The target was the antitoxin Xre/MbcA/ParS-like toxin-binding domain-containing protein from Sphingomonas.

Target sequence: MPADSAERQGRVTTLAWRLLGGRDEAMAFLNNHDEMLGGRPLDLAVASVEGCEAVERAIAAKAVA

Starting antibody Fv, numbered sequentially along each chain: VH: QVQLQQSGPRLVRPSQTLSLTCAISGDSITSSKAKWSWIRQSPSRGLEWLGRTTYSDGWQNDYAVSVKSRITVNPDTSRNQFTLQLNSVTPEDTALYYCARYSVPVRSTDELKSYWGQGTLVTVSS VL: QSALTQPASVSGSPGQSITISCTGTSSDIGRYGAVSWYQQHPDKAPKVLLYEVSKRTSGVSSRFSGSKSGNTASLTISGLQAEDQADYHCSSLTSNLEFVFGGGTKLTVL

Predicted structure:
């Protein structure tokens, strides 16, 4: 896998683990089709910078103080 | 139904440690979806998020930079509660302190659930 | 000082619509677009009204709606009612993964 794609994969995985309650919750979000994003979040993040940013926003939007 | 009950002193002297407790009923502090937070409110600064603790492959703490050097949030699984310790307080730490719990809505069908304690007004004064 | 800017007060008459703005920066609202709104009645804890910009929590009337454009979020209350009189706070997640709040807006229903 190209280095920039691997970096994006690491970014969204780390953010999801930190914000979504834990490993199981993060993997469930990242590995399942998301209607708002239009795809599997992990695939979108690996594919492009825009996809990664959209996935990060989707993860962060779920966080409340 | 989840309830958060706060306790702790209402007057603390400058340079001392402010300690507050948030006791939880109707849920476990180790709930995998829950985030356990402290937030304070003052007339001059409004609402301020101080930090949180989460049970996720062990306990994970996140603290606001403004208090990171002085704050500790401690979970206590045996008593199903979590505490705030804020060291070296000054009058600027006078505020109404809240504990809170929210669940992260991971699935599109999940609903956000958020619960707040009743608030504890803490005055820091000589 | 608060990271997010809200008007200090807004007023409206019963039946009117009002909008409360919340302006941040590229380091908060602009970074992730995470926006939540809290309603706080006198002597009560805040409660989450909206999250994910526009999603209402359970039991919140559809008269409450939210939107975002760039670094600015908006809360709109249509069909204003006396019980809507409260303080309203916006919040966002920063690039450092901290939560920040607006200074709050006192809504008066006249």
């Amino acid at each position: 896998m190209p280095a920039d794609s691997a970096e994006r994969q690491g970014r969204v995985t780390t953010l999801a683990w930190r914000l979504l309650g834990g490993r199981d919750e993060a993997m469930a979000f990242l590995n399942n089709h998301d209607e708002m994003l239009g795809g599997r979040p992990l695939d979108l993040a690996v594919a492009s910078v825009e996809g990664c940013e959209a996935v990060e926003r989707a993860i962060a939007a779920k966080a409340v103080a | 139904q989840v309830q958060l009950q706060q306790s702790g002193p209402r007057l603390v002297r400058p340079s001392q440690t402010l300690s507050l407790t948030c006791a939880i009923s109707g849920d476990s502090i180790t709930s995998s979806k829950a985030k356990w937070s402290w937030i304070r409110q003052s007339p001059s600064r409004g609402l301020e998020w101080l930090g949180r603790t989460t049970y996720s492959d062990g306990w994970q703490n996140d603290y606001a930079v403004s208090v990171k050097s002085r704050i500790t949030v401690n979970p206590d699984t045996s008593r199903n509660q979590f505490t705030l310790q804020l060291n070296s307080v000054t009058p600027e730490d006078t505020a109404l302190y809240y504990c809170a719990r929210y669940s992260v809505p991971v699935r599109s069908t999940d609903e956000l659930k958020s619960y707040w304690g009743q608030g504890t007004l803490v005055t820091v004064s000589s | 000082q608060s990271a997010l800017t809200q008007p200090a007060s807004v007023s409206g008459s019963p039946g009117q619509s009002i909008t409360i703005s919340c302006t941040g920066t590229s380091s908060d609202i602009g970074r992730y677009g995470a926006v939540s709104w809290y309603q706080q009645h006198p002597d009560k804890a805040p409660k989450v009204l909206l999250y994910e910009v526009s999603k209402r929590t359970s039991g919140v009337s559809s008269r409450f709606s939210g939107s975002k454009s760039g670094n600015t979020a908006s809360l709109t209350i249509s069909g204003l009612q006396a019980e809507d009189q409260a303080d309203y706070h916006c919040s966002s997640l920063t690039s450092n993964l901290e939560f920040v709040f607006g200074g709050g807006t006192k809504l008066t229903v006249l």

All structures and binding effects described here were computed, and only experiments could confirm them.

The first round paired VH V104M in CDR-H3 with VL L93G in CDR-L3. Val104 had rested against target Leu20, and Leu93 against target Ala60. The pair was predicted to weaken binding severely. Methionine still reached Leu20, but glycine made no lasting contact, and the hydrogen bonds to the target's C-terminal Val64 and Ala65 changed partners. Removing the leucine may have left a cavity, although the longer methionine could also have contributed.

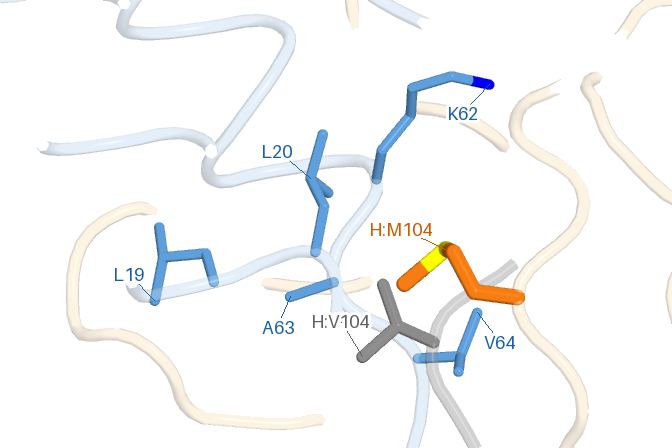
VH V104M is shown near target Leu20 and Lys62 to Val64, with the old side chain in gray, the new one in orange and target residues in blue. In every panel, a dashed line is a polar contact in that particular model; the description keeps to bonds found in a majority of the models.

Round two tried VH P105S. This CDR-H3 proline had leaned on target Lys62 and hydrogen-bonded to it through the backbone. Predicted binding was essentially unchanged, and proline stayed. Serine only grazed Lys62, but new packing of VH Lys33 against target Glu25 and VL Ala34 against target Ala60 may have compensated.

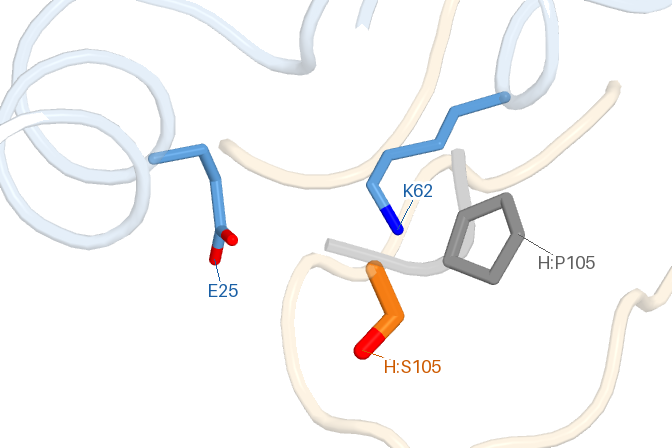
VH P105S is shown with target Glu25 and Lys62.

In round three, VH Y102I replaced a CDR-H3 tyrosine that lay along the target's tail, Ala63 to Ala65, and hydrogen-bonded to the Val64 backbone. The substitution was expected neither to help nor to hurt, and was not kept. Isoleucine still contacted Val64 and Ala65, while VH Ser37 and Arg52 formed hydrogen bonds to the tail's backbone. The aromatic ring therefore appeared dispensable.

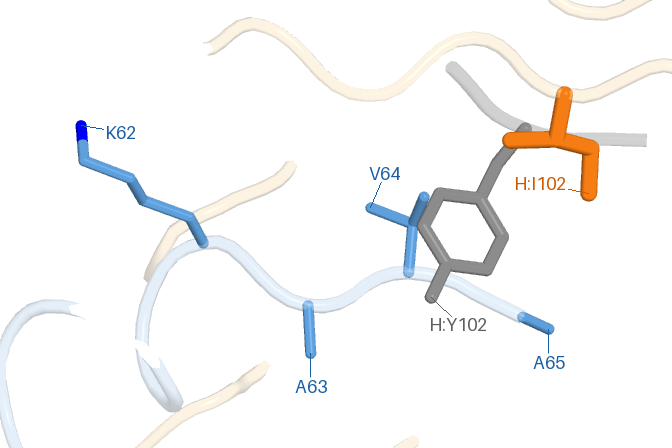
VH Y102I sits beside target Lys62 to Ala65.

Round four combined VH K33G, VH Y55F and VL G33D. Lys33 in CDR-H1 had only brushed target Glu25, Tyr55 in CDR-H2 had skimmed target Gly21, and the CDR-L1 glycine had no stable partner. Together the substitutions were predicted to strengthen binding, and all three entered the parent sequence. The backbone of VH Gly33 now hydrogen-bonded to Glu25, whereas VH Phe55 and VL Asp33 were marginal to the interface. VL Ala34 and Tyr51 also met target Ala61 and Val64, respectively. Glycine may have let the main chain approach the carboxylate, but its share of the gain was not isolated.

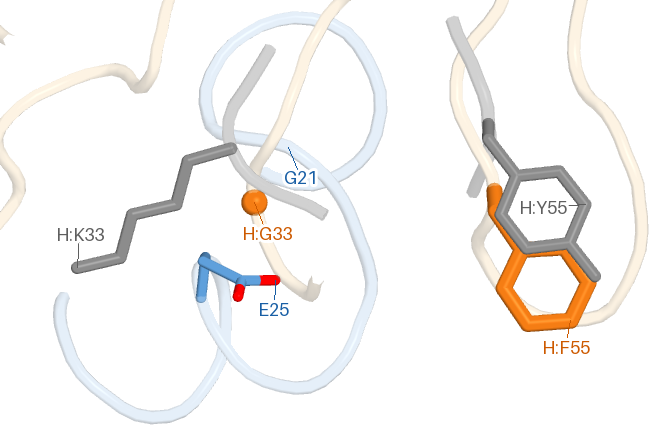
VH K33G and Y55F appear with target Gly21 and Glu25.

Round five introduced VH V106I, VH E111K and VL L97V. In CDR-H3, Val106 had touched target Glu25 and Phe29, while Glu111 had no steady contact. Leu97 in CDR-L3 had covered target Leu15 and Arg18. This set was expected to hurt. Ile106 shifted to target Leu20, Val97 kept the leucine's partners and added target Leu19, and Lys111 stayed unengaged. Either the altered packing or the charge reversal could have been responsible.

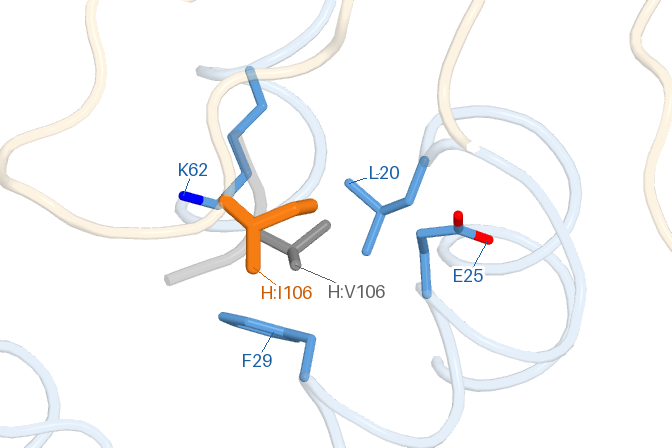
VH V106I is drawn among target Leu20, Glu25, Phe29 and Lys62.

VH G33I and D57N came in round six, changing the glycine bonded to target Glu25 and a CDR-H2 aspartate at the edge of target Arg23. Binding was predicted to weaken. Ile33 lay against Glu25 without the backbone hydrogen bond, and Asn57 had no persistent contact. Side-chain packing seemed a poor exchange for that bond, though removing a negative charge near the arginine may also have mattered.

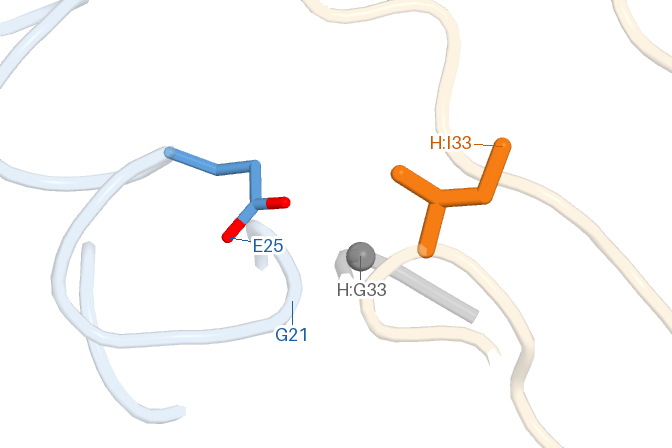
VH G33I is shown next to target Gly21 and Glu25.

Round seven joined VH G33S with VH P105Y, at positions whose backbones had hydrogen-bonded to target Glu25 and Lys62, respectively. The prediction was weaker binding than for the parent sequence. Both bonds disappeared, leaving only glancing contacts. Since Pro105 had been replaced without cost in round two, suspicion fell on the loss of glycine, but the bulky tyrosine could not be cleared.

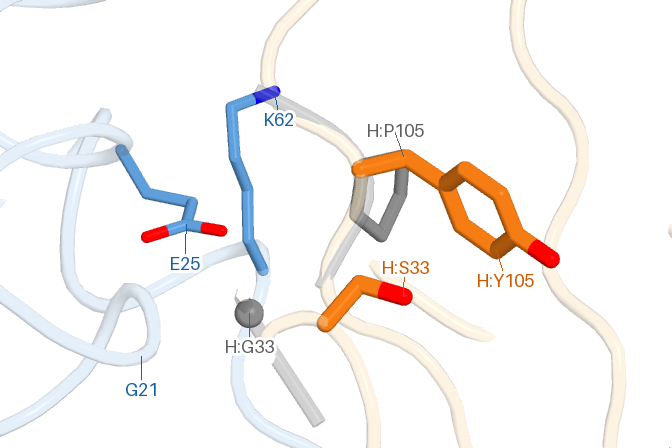
VH G33S and P105Y appear alongside target Gly21, Glu25 and Lys62.

In round eight the substitutions were VL E52L and F99V. Glu52 in CDR-L2 had rested on target Ala61, and Phe99 in CDR-L3 had spanned target Ala63 to Ala65. They were expected to hurt badly. The complex could not be modelled with confidence, so there were no reliable contacts to explain the result.

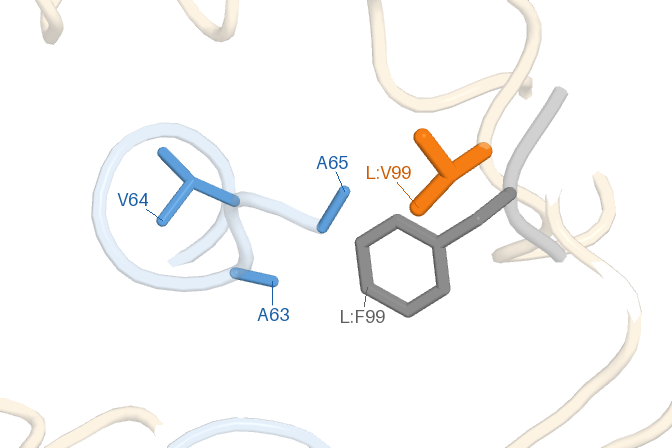
VL F99V is shown with target Ala63, Val64 and Ala65.

Round nine tested VL A34I alone, at a CDR-L1 alanine that sat against target Ala61. This single substitution was predicted to weaken binding sharply. Isoleucine reached both Ala60 and Ala61 of the target, but the tail's hydrogen bonds rearranged and VH Lys35 lost target Leu19. A rigid, beta-branched side chain may have fitted poorly so close to the target helix, although the contacts alone did not explain the size of the loss.

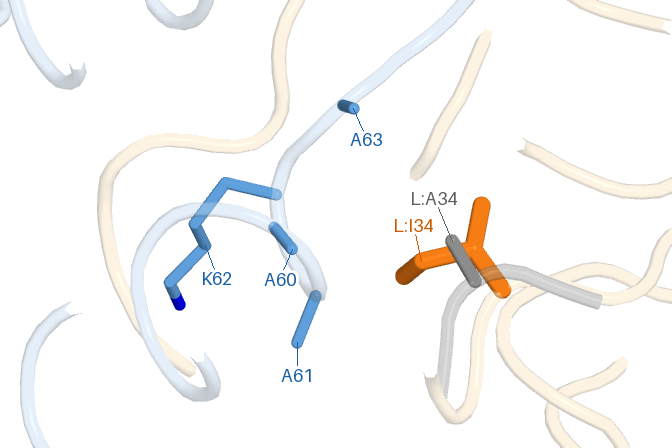
VL A34I lies beside target Ala60 to Ala63.

Round ten brought together VH G33R, VH P105Y and VL F99S. The glycine and proline had made backbone hydrogen bonds to target Glu25 and Lys62, and the phenylalanine had lined the tail. Predicted binding fell steeply. Tyr105 contacted Lys62 and bonded to the backbone of target Ala61, but Arg33 found no stable partner, VH Ser32 let go of Glu25, and Ser99 touched only target Ala65. Disturbing the Glu25 site and the tail packing at once probably outweighed anything the tyrosine added.

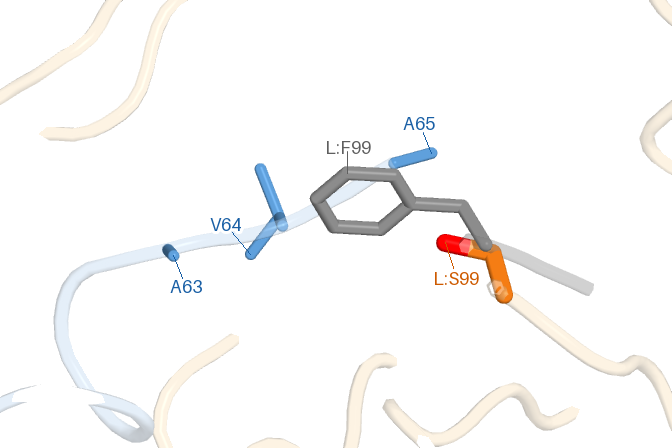
VL F99S is drawn with target Ala63 to Ala65.

VH R52E, Y102W and V106W made up round eleven. Arg52 in CDR-H2 had hydrogen-bonded to the backbone of target Arg18, despite their like charges. Tyr102 had held target Val64 and Ala65, and Val106 had met target Glu25 and Phe29. The combination was expected to hurt greatly. Glu52 formed no salt bridge and lost steady contact altogether. Trp102 kept the Val64 hydrogen bond and Trp106 extended to target Ala28, while VH Trp49 lost Ala65. The missing arginine bond and crowding by the tryptophans were both plausible causes.

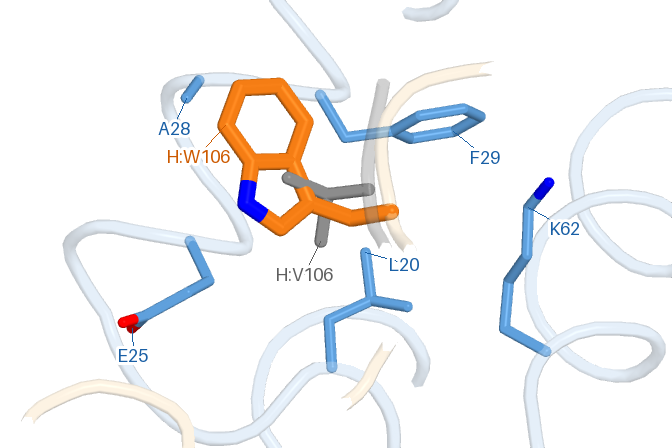
VH V106W is shown among target Leu20, Glu25, Ala28, Phe29 and Lys62.

Round twelve returned to the alanine beside target Ala61 with VL A34E. Binding was predicted to stay about level, and alanine was retained. Glutamate touched target Ala61 and Ala63, and the tail's hydrogen bonds shifted much as they had with isoleucine. Neither that shift nor size alone could therefore readily explain round nine. More likely, glutamate could bend away where the beta-branched isoleucine could not.

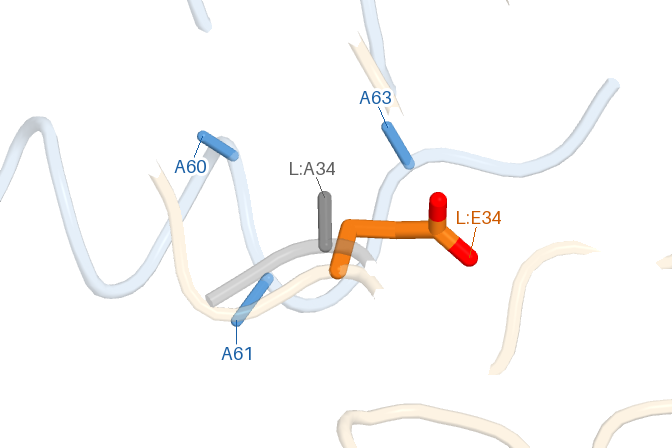
VL A34E appears with target Ala60, Ala61 and Ala63.

In round thirteen, VH S103T altered a CDR-H3 serine with no lasting target contact. No appreciable effect on binding was expected, and the parent sequence stood. Threonine was equally unengaged, so its extra methyl group presumably lay clear of the interface.

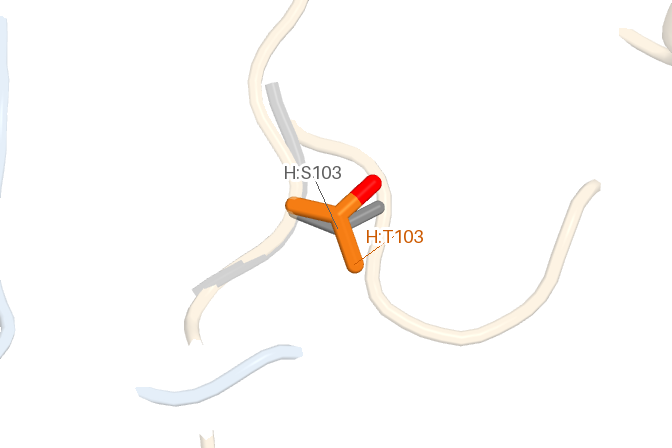
VH S103T is shown with no target residue near enough to draw.

Round fourteen changed two aromatic residues along the tail, with VH Y102F and VL F99R. Tyr102 had contacted target Val64 and Ala65 and bonded to the Val64 backbone, while Phe99 had covered target Ala63 to Ala65. The pair was predicted to weaken binding drastically. Phe102 kept the packing but lacked the hydrogen bond, and Arg99 bonded to the Ala63 backbone while packing only against Ala65. Because isoleucine had been tolerated at VH 102, placing a charge against these nonpolar residues was the likelier problem.

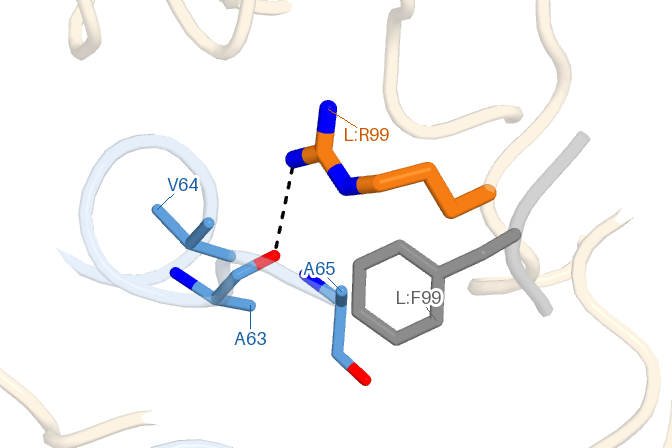
VL F99R sits next to target Ala63, Val64 and Ala65.

Round fifteen paired VH K35I with VH F55Y, a return to the starting tyrosine. Lys35 in CDR-H1 had bonded to the backbone of target Arg18 and lain against target Leu19, while Phe55 had scarcely reached target Gly21. These substitutions were expected to help, and both joined the parent sequence. Ile35 settled against Gly21 as VH Thr54 lost that contact, and Tyr55 remained peripheral. That pointed to position 35 without proving it: a nonpolar side chain may have avoided the cost of stripping water from a lysine.

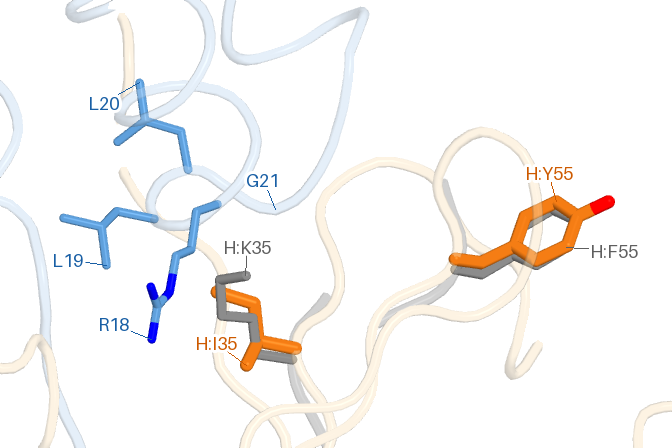
VH K35I and F55Y are drawn with target Arg18 to Gly21.

Round sixteen tried VH G33T with VL E52I, replacing the glycine bonded to target Glu25 and the glutamate resting on target Ala61. Much weaker binding was predicted. Ile52 still met Ala61, but Thr33 hardly touched Glu25, and VH Ser32 lost its hydrogen bond to that residue too. This again suggested that the loop needed glycine, though a cost from losing the VL glutamate remained possible.

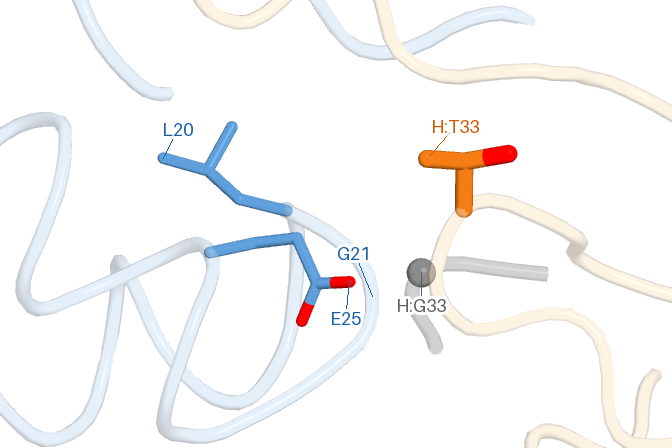
VH G33T is shown near target Leu20, Gly21 and Glu25.

In round seventeen, VH Y102T replaced the tyrosine that both contacted target Val64 and bonded to its backbone. The substitution was predicted to strengthen binding and was carried into the parent sequence. Threonine stayed against Val64 and hydrogen-bonded to the backbone of target Ala65 instead. VH Val104 gained Val64 and VH Arg107 reached target Ala28, although VH Pro105 lost its bond to target Lys62 and VH Trp49 left Ala65. Compact like isoleucine but carrying a hydroxyl, threonine may have let CDR-H3 settle while still bonding to the tail.

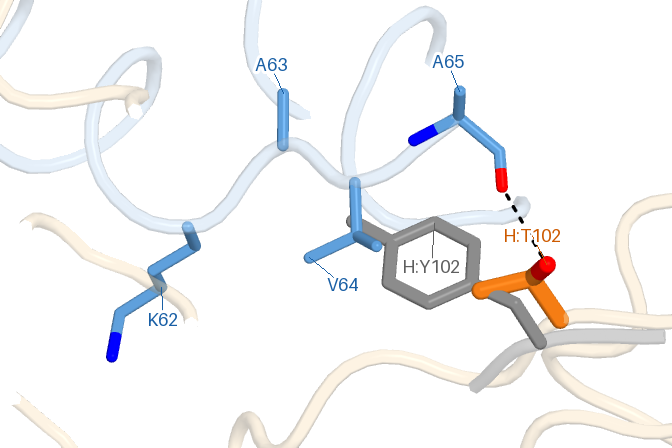
VH Y102T lies alongside target Lys62 to Ala65.

Round eighteen made two CDR-L3 substitutions, VL L93I and F99L. Leu93 had touched target Leu19, Ala60 and Ala63, and Phe99 had spanned target Ala63 to Ala65. The pair was expected to hurt and was dropped. Leu99 kept the same partners, but Ile93 lost Leu19, and the hydrogen bonds from VH Thr102 to Ala65 and VH Arg52 to target Arg18 disappeared. Shape, as well as hydrophobicity, seemed to matter here.

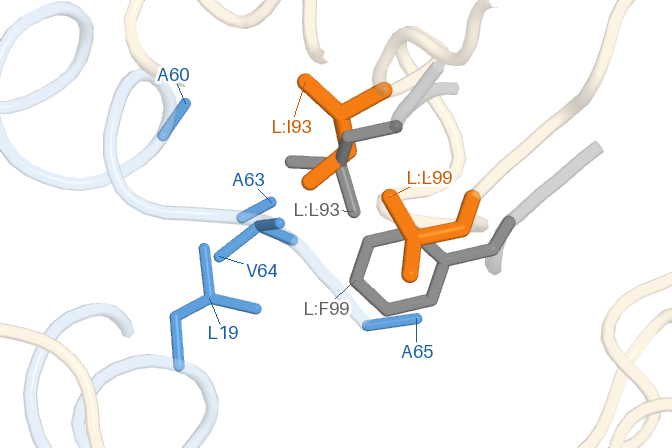
VL L93I and F99L appear with target Leu19, Ala60 and Ala63 to Ala65.

The best design was the one from round seventeen. It differed from the start by VH K33G, K35I and Y102T and by VL G33D, and was predicted to bind far more strongly, with a confidently modelled interface.

Final sequence: VH: QVQLQQSGPRLVRPSQTLSLTCAISGDSITSSGAIWSWIRQSPSRGLEWLGRTTYSDGWQNDYAVSVKSRITVNPDTSRNQFTLQLNSVTPEDTALYYCARTSVPVRSTDELKSYWGQGTLVTVSS VL: QSALTQPASVSGSPGQSITISCTGTSSDIGRYDAVSWYQQHPDKAPKVLLYEVSKRTSGVSSRFSGSKSGNTASLTISGLQAEDQADYHCSSLTSNLEFVFGGGTKLTVL

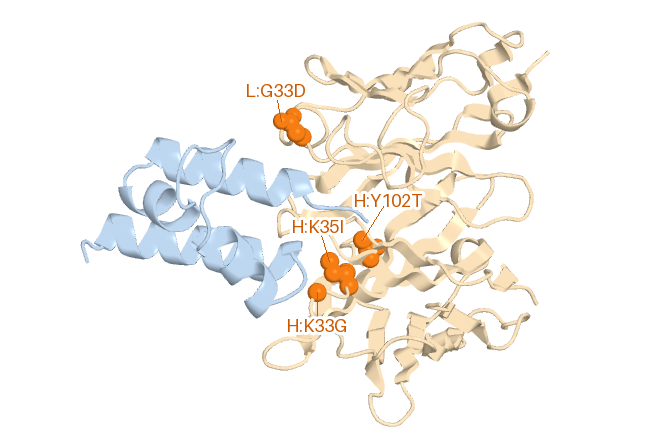
The whole final complex is shown with the target in pale blue, the binder in pale orange and the side chains that differ from the start as orange spheres.

Overall, the predictions favored a closely fitted, largely nonpolar surface around target Ala60 to Ala65 and the neighboring Leu19 and Leu20. VL Leu93 and Phe99 and VH Val104 supplied much of it, with a small hydroxyl-bearing threonine at VH 102 bonding to the tail's backbone. Elsewhere they favored glycine at VH 33, joining VH Ser32 in hydrogen bonding to target Glu25, and a nonpolar isoleucine at VH 35 against target Gly21. Target Arg18 was held by VH Arg52, a salt bridge from VH Asp62 and packing from VL Leu97.

The predictions disfavored a beta-branched isoleucine at VL 34. They also disfavored every variant that replaced VH Gly33 or VL Glu52, Leu93 or Phe99, enlarged VH Val104 or Val106, or reversed the charge of VH Arg52. Those changes always came with other substitutions, so their individual costs remained inferences.